Changing an antibody Fv against an HxlR family transcriptional regulator

The target is an HxlR family transcriptional regulator from Thermoactinomycetaceae, possibly just one domain of it.

Target sequence: MNRCICPKFEAAIEVLAKKWTGLIIRVLMEKTCRFRDIREQIPQMSERMLAERLKELESNGILVRNVYPETPVRVEYELTDKGRSIEPILDEIQHWAERHL

Starting Fv, numbered sequentially along each chain: VH: EVQLQESGPSLVKPSQTLSLTCSVTGDSRANQDVSWIRKFPGNKLEYMGYIDAQGETYYHPSLKSRISITRDTSKNQYYLQLNSVTTEDTATYYCAREMLAYWGQGTSVTVSS VL: DIVLTQSPATLSVTPGDSVSLSCRASQSVGAYLHWYQQKSHESPRLLIKYATKSMSGIPSRFSGSGSGTDFTLSINSVETEDFGMYFCQQSNSDPKTFGGGTKLEIK

This is the structural model for those sequences.
Amino acid sequence: MNRCICPKFEAAIEVLAKKWTGLIIRVLMEKTCRFRDIREQIPQMSERMLAERLKELESNGILVRNVYPETPVRVEYELTDKGRSIEPILDEIQHWAERHL
Amino acid sequence: EVQLQESGPSLVKPSQTLSLTCSVTGDSRANQDVSWIRKFPGNKLEYMGYIDAQGETYYHPSLKSRISITRDTSKNQYYLQLNSVTTEDTATYYCAREMLAYWGQGTSVTVSS
Amino acid sequence: DIVLTQSPATLSVTPGDSVSLSCRASQSVGAYLHWYQQKSHESPRLLIKYATKSMSGIPSRFSGSGSGTDFTLSINSVETEDFGMYFCQQSNSDPKTFGGGTKLEIK
Repeated sequence: MNRCICPKFEAAIEVLAKKWTGLIIRVLMEKTCRFRDIREQIPQMSERMLAERLKELESNGILVRNVYPETPVRVEYELTDKGRSIEPILDEIQHWAERHL
Repeated sequence: EVQLQESGPSLVKPSQTLSLTCSVTGDSRANQDVSWIRKFPGNKLEYMGYIDAQGETYYHPSLKSRISITRDTSKNQYYLQLNSVTTEDTATYYCAREMLAYWGQGTSVTVSS
Repeated sequence: DIVLTQSPATLSVTPGDSVSLSCRASQSVGAYLHWYQQKSHESPRLLIKYATKSMSGIPSRFSGSGSGTDFTLSINSVETEDFGMYFCQQSNSDPKTFGGGTKLEIK
């Protein structure tokens, strides 16, 4: 029975309900991105905020940070399969928003 | 563009170990999530297991005692090892990534004495 | 394990016919149901993800519907290149499982 606050639900909300997180995941669903690419899609989000959210998402296994030892160094962000599985959740949020906002 | 290619022996004797390699090329060399799937004669598909971005593995319970999935990140290669094979392990073996959106060509393995 | 039951096992049709392929899950998989096509001598091809979302490059005659336990792949006006095997696959629960497939063949 999950009428009370389930620890797993609480952990999920602590990650997924933060400002910008849903938008960042949505951007990465379309393609692998560099930091700048994400910033360009969400220009109202500060660089500091994006950096914090990416670190948090990486630590939760939702995305990986790929570092290519090129000159200059190329850094890209890509969703894991765990991260990609969030897509239906975001779709339901979109559906609810269309009906009520 | 991401490309996956399976390689390994096409014939393995019963009780031996089947070892296959999945080589990933293209822009996805840093891709971390790779799955192994096999197709039996008669078109039945089985999801065997995966290795995730952190190197953690999941194995189908029926295979857990004899399967191993590993990787070499420096070569962008992923390995399937299946111990103690029988004729029932005869199948086409695939590797796949991105929620099974990209599949290798598949490699046919026959287990026969 | 979640069992996916596909019906019919074989569907014989003439090009131009419209068809529906069924996939039924033994327990709810939410929207975590995917459809694949596999033609002879080819690897599986992901057609529809998350029950209803067509992959890029998939002809519009393919569509998916359903949620929970009952799912349908629809093909409007079958073309000759559509003949082959169709599989559903769930990713809601481990172990991830495939249906037994539906063979779409020319009548």

All structures and binding effects here are computed rather than measured, so read them as predictions.

The first design is VH D33E + VL Y50F. VH D33, in CDR-H1, hydrogen-bonds to the backbone of target D81 despite their like charges. VL Y50, in CDR-L2, bonds to the backbone of target R84 and rests on E87 and P88. As far as predicted binding goes, the pair is neutral. Both hydrogen bonds disappear, but the glutamate still touches D81, and the phenylalanine covers S85, E87 and P88. Packing may make up for the lost bonds. The starting Fv remains the working design.

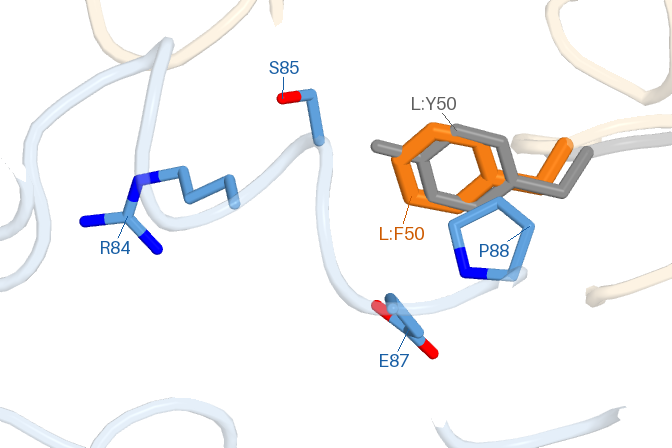
VL Y50F beside target R84, S85, E87 and P88, with the old side chain gray, the new one orange and target residues blue. In every panel, a dashed line is a polar contact in that particular model; the discussion ignores those that don't recur across predictions.

Next is VH E98D, in CDR-H3. The glutamate forms a salt bridge with target R84 but also lies near the acidic E78. The predicted effect on binding is neutral, and the change is not kept. Aspartate loses the bridge and sits near target D81, trading one acidic neighbor for another. VH Q32 gains backbone hydrogen bonds to target L79 and D81 while VH D33 loses its own, so the effects may cancel.

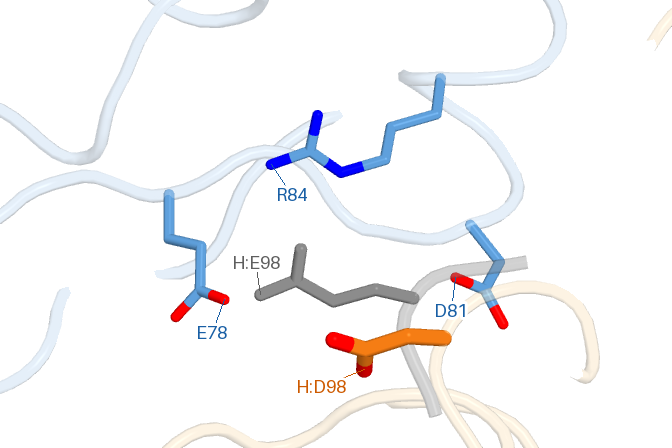
VH E98D with target E78, D81 and R84.

VH E98T replaces that same glutamate, between target E78 and R84, with a small uncharged residue. The modeled grip is tighter than before, and this becomes the working design. Threonine lies against R84, VH Q32 bonds to the target's L79 backbone, and VL A31 meets target P88, though VH M99 loses its packing against D81. Since aspartate did not help, the likely benefit is removing negative charge near E78 and D81, even at the price of a salt bridge.

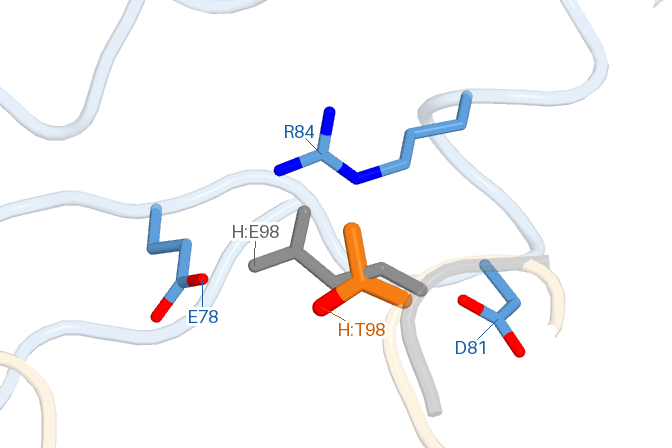
VH E98T with target E78, D81 and R84.

VH A53R changes a CDR-H2 alanine that only grazes target V64 and T80. For predicted binding, it is detrimental. Arginine reaches V64, but VH A30 comes off target N66 and VH Q32 loses a hydrogen bond to target E78. The long side chain may be nudging CDR-H1 away from the target's strands, so alanine stays.

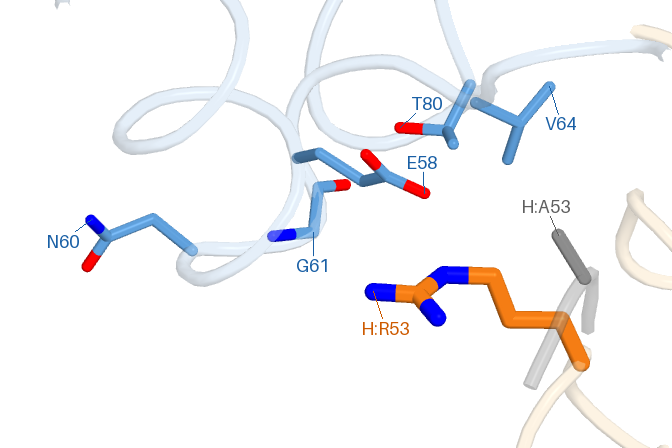
VH A53R with target E58, N60, G61, V64 and T80.

VH S28H + VH N31T alters CDR-H1, where the serine hydrogen-bonds to target E78 and the asparagine brushes V64. The computed call is neutral, and neither is kept. Histidine gives up the bond and skims target Y68, while threonine lightly touches V64 and N66. The serine's bond seems dispensable, at least in this combination.

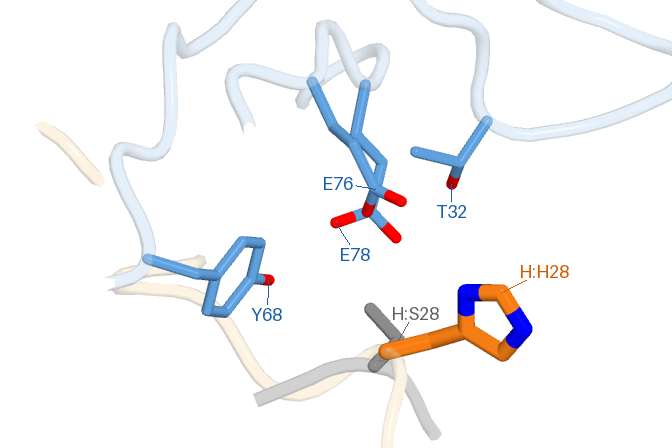
VH S28H with target T32, Y68, E76 and E78.

VH S28H + VL Y32E replaces the serine bonded to target E78 along with a CDR-L1 tyrosine, which bonds to the backbone of target S85 and lies against S85 and P88. The predicted grip is looser than before, so the pair is dropped. Histidine touches target T32, but the glutamate finds no lasting contact, and VL A31 leaves P88. VH S28H was tolerated with another partner, so losing the tyrosine is the likelier cause.

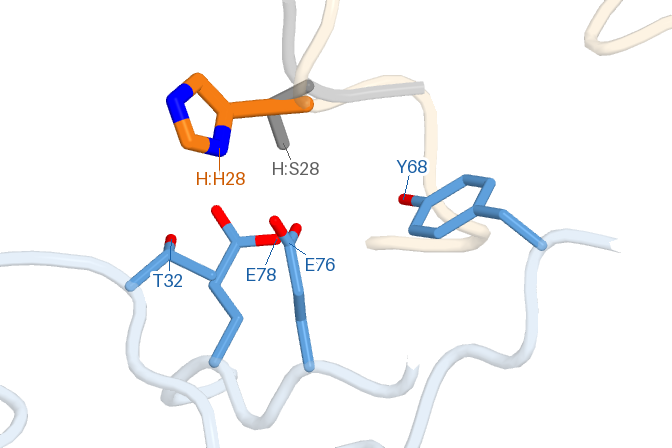
VH S28H with target T32, Y68, E76 and E78.

VH T98V + VL Y32I swaps the threonine against target R84 and the tyrosine against S85 and P88 for branched hydrophobic residues. In the model, this is strongly detrimental, and it is not kept. Valine still meets R84, but isoleucine has no stable target contact, and VL A31 again leaves P88. That points to VL 32, where isoleucine has neither the reach nor the hydroxyl of tyrosine.

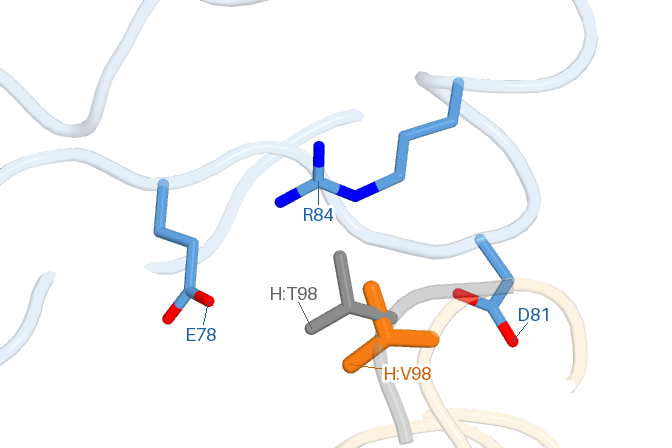
VH T98V with target E78, D81 and R84.

VH D27Y + VL Y50F changes a CDR-H1 aspartate that grazes target R74 and the tyrosine bonded to the R84 backbone. The prediction is favorable, and both enter the working design. Phenylalanine loses the bond but stays on target E87 and P88, the new tyrosine brushes target T32, Y68 and E76, and VH M99 regains its packing against D81. Removing an acid near E76 might help, but these light contacts do not clearly explain the gain, and neither change is tested alone.

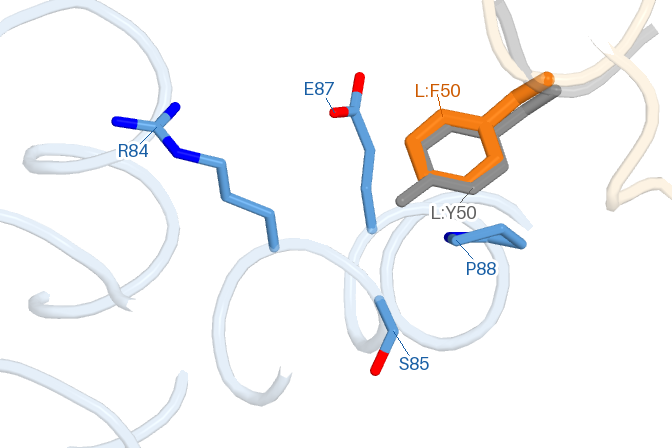
VL Y50F with target R84, S85, E87 and P88.

VL K53Y removes a CDR-L2 lysine that forms salt bridges with target E87 and D91, though it is also near the positive R26. The modeled grip is looser than before, so lysine stays. Tyrosine touches both acids and hydrogen-bonds to D91, yet that apparently cannot replace charge pairing on this acidic stretch of helix.

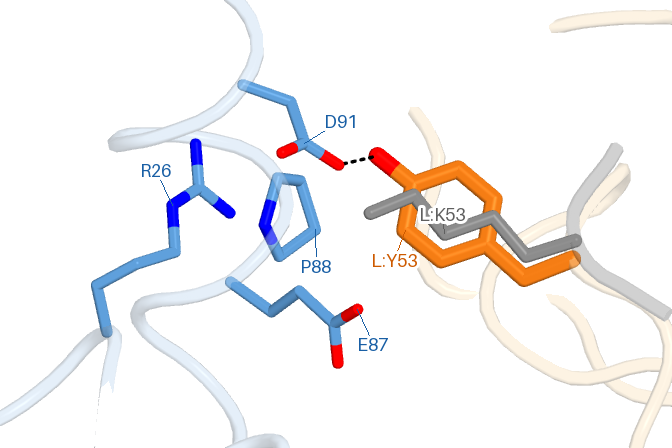
VL K53Y with target R26, E87, P88 and D91.

VL Y32W + VL K53R replaces the tyrosine at target S85 and P88 and the lysine bridging E87 and D91. For predicted binding the pair is detrimental, and it is set aside. Tryptophan keeps the S85 backbone bond but lies against P88 and I89 instead of S85. Arginine keeps the salt bridges but no longer rests on E87. Either larger side chain could fit less snugly, and the two effects cannot be separated.

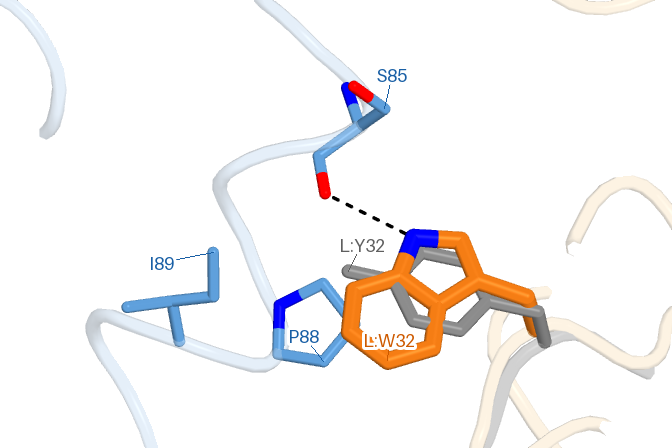
VL Y32W with target S85, P88 and I89.

VH Y27G + VL F50Q removes the ring skimming target T32, Y68 and E76 and the ring covering E87 and P88. The computed verdict is unfavorable, and both rings stay. Glycine only grazes Y68, while glutamine still touches E87 and P88. VH S28 gains a bond to target N66, but VH D33 loses its bond to the D81 backbone. A flexible glycine may loosen CDR-H1, or glutamine may cover the proline less well.

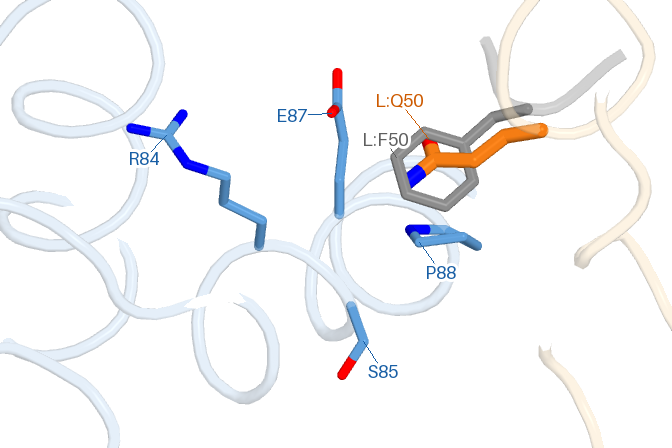
VL F50Q with target R84, S85, E87 and P88.

In VH Q32Y + VL F50L, the outgoing glutamine touches target V64 and bonds to the L79 backbone, and the phenylalanine rests on E87 and P88. The predicted grip is looser than before, so neither carries forward. Tyrosine loses the bond and merely brushes target N66, Y68 and E78, while leucine keeps the phenylalanine's partners. The missing backbone bond is the more visible cost, though losing the flat ring could also matter.

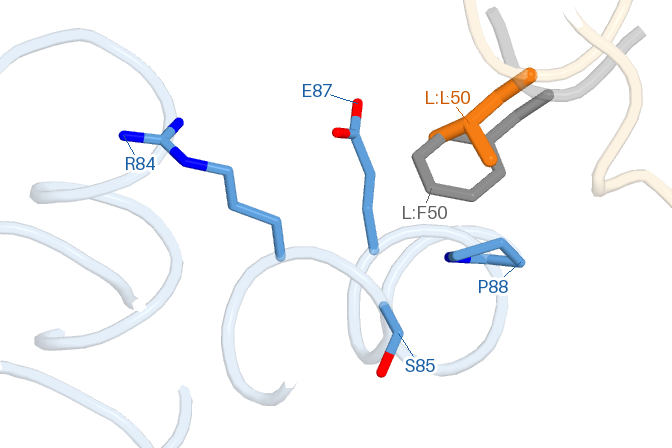
VL F50L with target R84, S85, E87 and P88.

VH Y27F + VL Y32L changes the tyrosine lightly touching target T32, Y68 and E76 and the one bonded to S85. The modeled effect is strongly detrimental, and the pair is dropped. Phenylalanine holds no consistent contact, and leucine keeps only P88. Given the earlier designs at VL 32, losing the hold on S85 probably accounts for much of this.

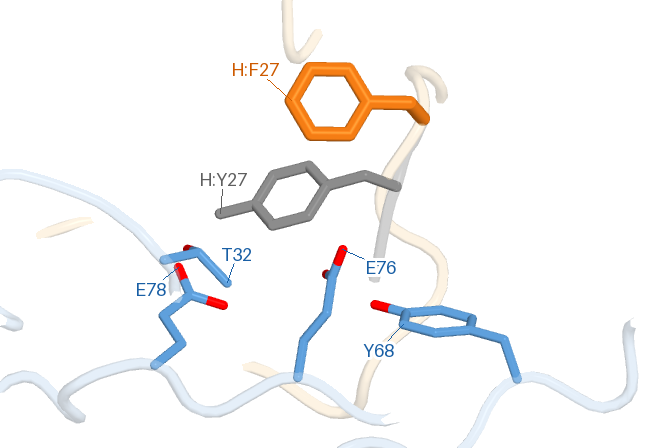
VH Y27F with target T32, Y68, E76 and E78.

VL A31W + VL Y32R replaces CDR-L1 neighbors, an alanine now just grazing target P88 and the tyrosine against S85 and P88. The predicted call is unfavorable, so the working design stands. Tryptophan lies on P88 and bonds to target E92. Arginine keeps the S85 backbone bond and the P88 contact but no longer packs against S85. More contacts need not mean a better fit, and the hydrogen bond alone may not be all that tyrosine supplies.

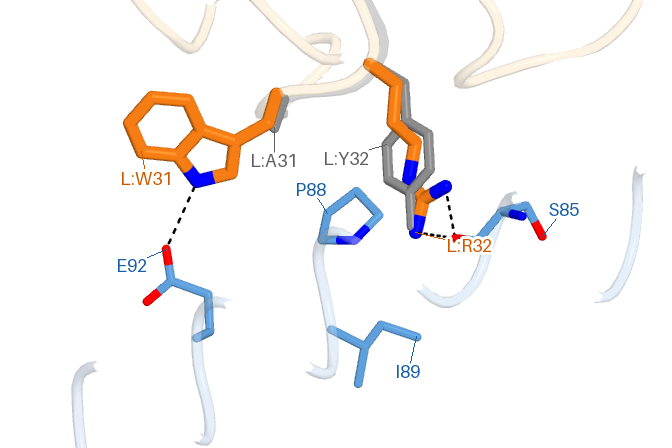
VL Y32R + VL A31W with target S85, P88, I89 and E92.

VH Q32N + VH A53P shortens the glutamine that touches target V64 and bonds to the L79 backbone, and replaces the alanine grazing V64 and T80. The computed grip is tighter than before, and both join the working design. Asparagine keeps the L79 bond but leaves V64, while proline settles against V64 and T80. The changes may be complementary, with a compact ring filling space where arginine fit poorly, but neither can claim the gain alone.

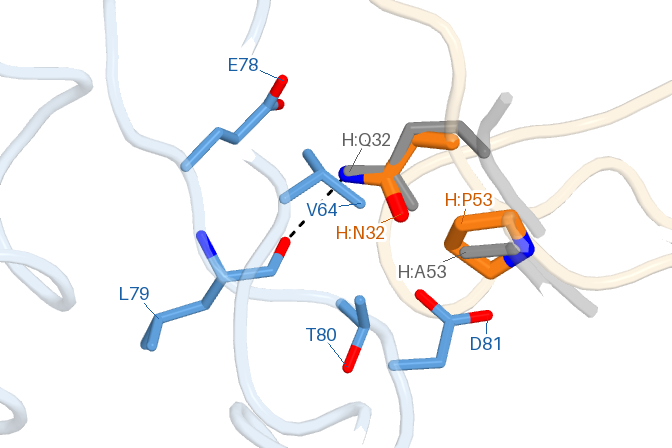
VH Q32N + VH A53P with target V64, E78, L79, T80 and D81.

VH D33Y replaces the aspartate that sits against target D81 and bonds to its backbone. For predicted binding it is strongly detrimental, and aspartate stays. The model cannot place this variant reliably, so its contacts are unknown. Glutamate was tolerated here as part of a pair, even without the bond, which suggests the ring's bulk is the problem.

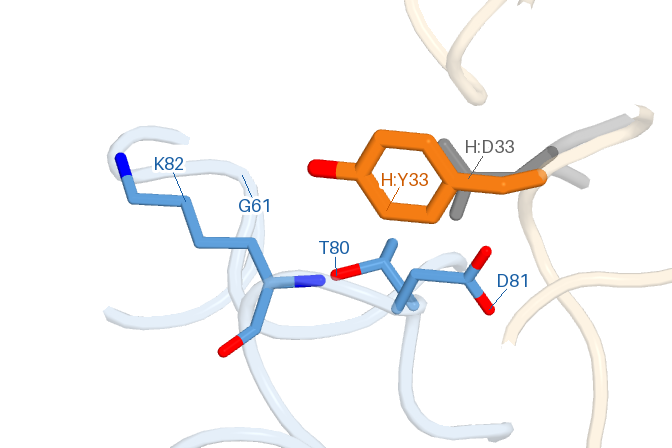
VH D33Y laid onto the earlier design's pose, with target G61, T80, D81 and K82.

VH T98V + VL A31K changes the threonine against target R84 and the alanine at the edge of P88. The prediction is neutral, and neither is adopted. Valine keeps the R84 contact, lysine rests on P88, and VH N32 gains a bond to target E78. The threonine hydroxyl seems unnecessary, which supports blaming VL Y32I for the earlier large drop.

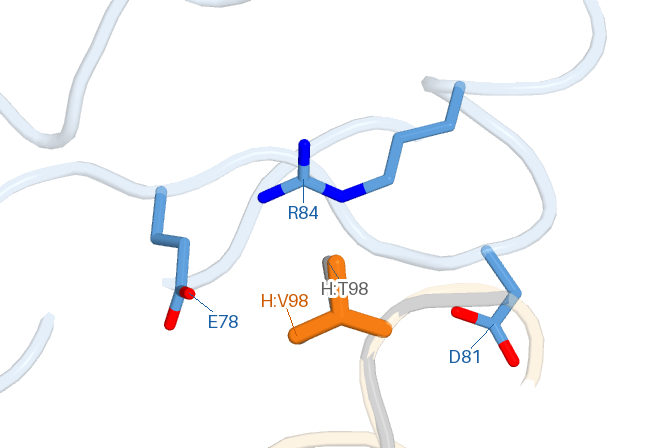
VH T98V with target E78, D81 and R84.

VH N32I + VL Y32D replaces the residues bonded to the backbones of target L79 and S85. The modeled grip is far looser than before, and the pair is dropped. Isoleucine makes no lasting contact, aspartate only grazes P88, and the Fv shifts on the target. Losing a backbone anchor on each chain plausibly lets it slide.

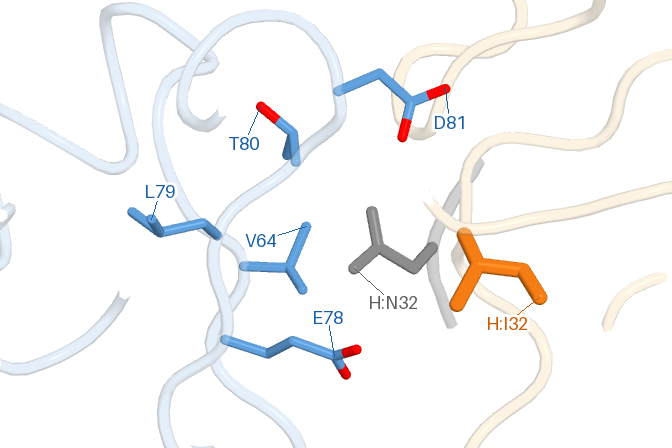
VH N32I with target V64, E78, L79, T80 and D81.

The best design overall carries VH D27Y + VH Q32N + VH A53P + VH E98T + VL Y50F. Its interface is confidently modeled, and its predicted binding is far better than that of the starting Fv.

Final sequence: VH: EVQLQESGPSLVKPSQTLSLTCSVTGYSRANNDVSWIRKFPGNKLEYMGYIDPQGETYYHPSLKSRISITRDTSKNQYYLQLNSVTTEDTATYYCARTMLAYWGQGTSVTVSS VL: DIVLTQSPATLSVTPGDSVSLSCRASQSVGAYLHWYQQKSHESPRLLIKFATKSMSGIPSRFSGSGSGTDFTLSINSVETEDFGMYFCQQSNSDPKTFGGGTKLEIK

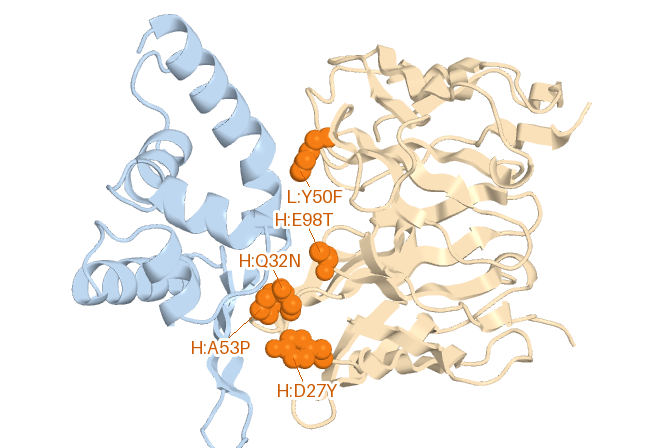
The whole final complex, with the target pale blue, the binder pale orange and side chains that differ from the start as orange spheres.

On the target's helix, the predictions favor tyrosine at VL 32, bonding to the S85 backbone while covering S85 and P88. Every design replacing it fares worse, although each also carries another change. They also favor an aromatic ring at VL 50 over target E87 and P88, and lysine at VL 53 pairing with E87 and D91. Framework VL K49 adds a salt bridge to E87, but is never varied.

Around the target's strands and D81, the predictions favor an amide at VH 32 for the L79 backbone, together with a compact proline at VH 53 against V64 and T80. VH D33 and the unvaried VH M99 hold target D81. VH 98 does best with a small uncharged residue against R84, and tyrosine at VH 27 is a more tentative preference. The models suggest avoiding an acid at VH 98, a bulky ring at VH 33, arginine at VH 53, loss of the charge at VL 53, and above all aliphatic or acidic replacements for VL Y32.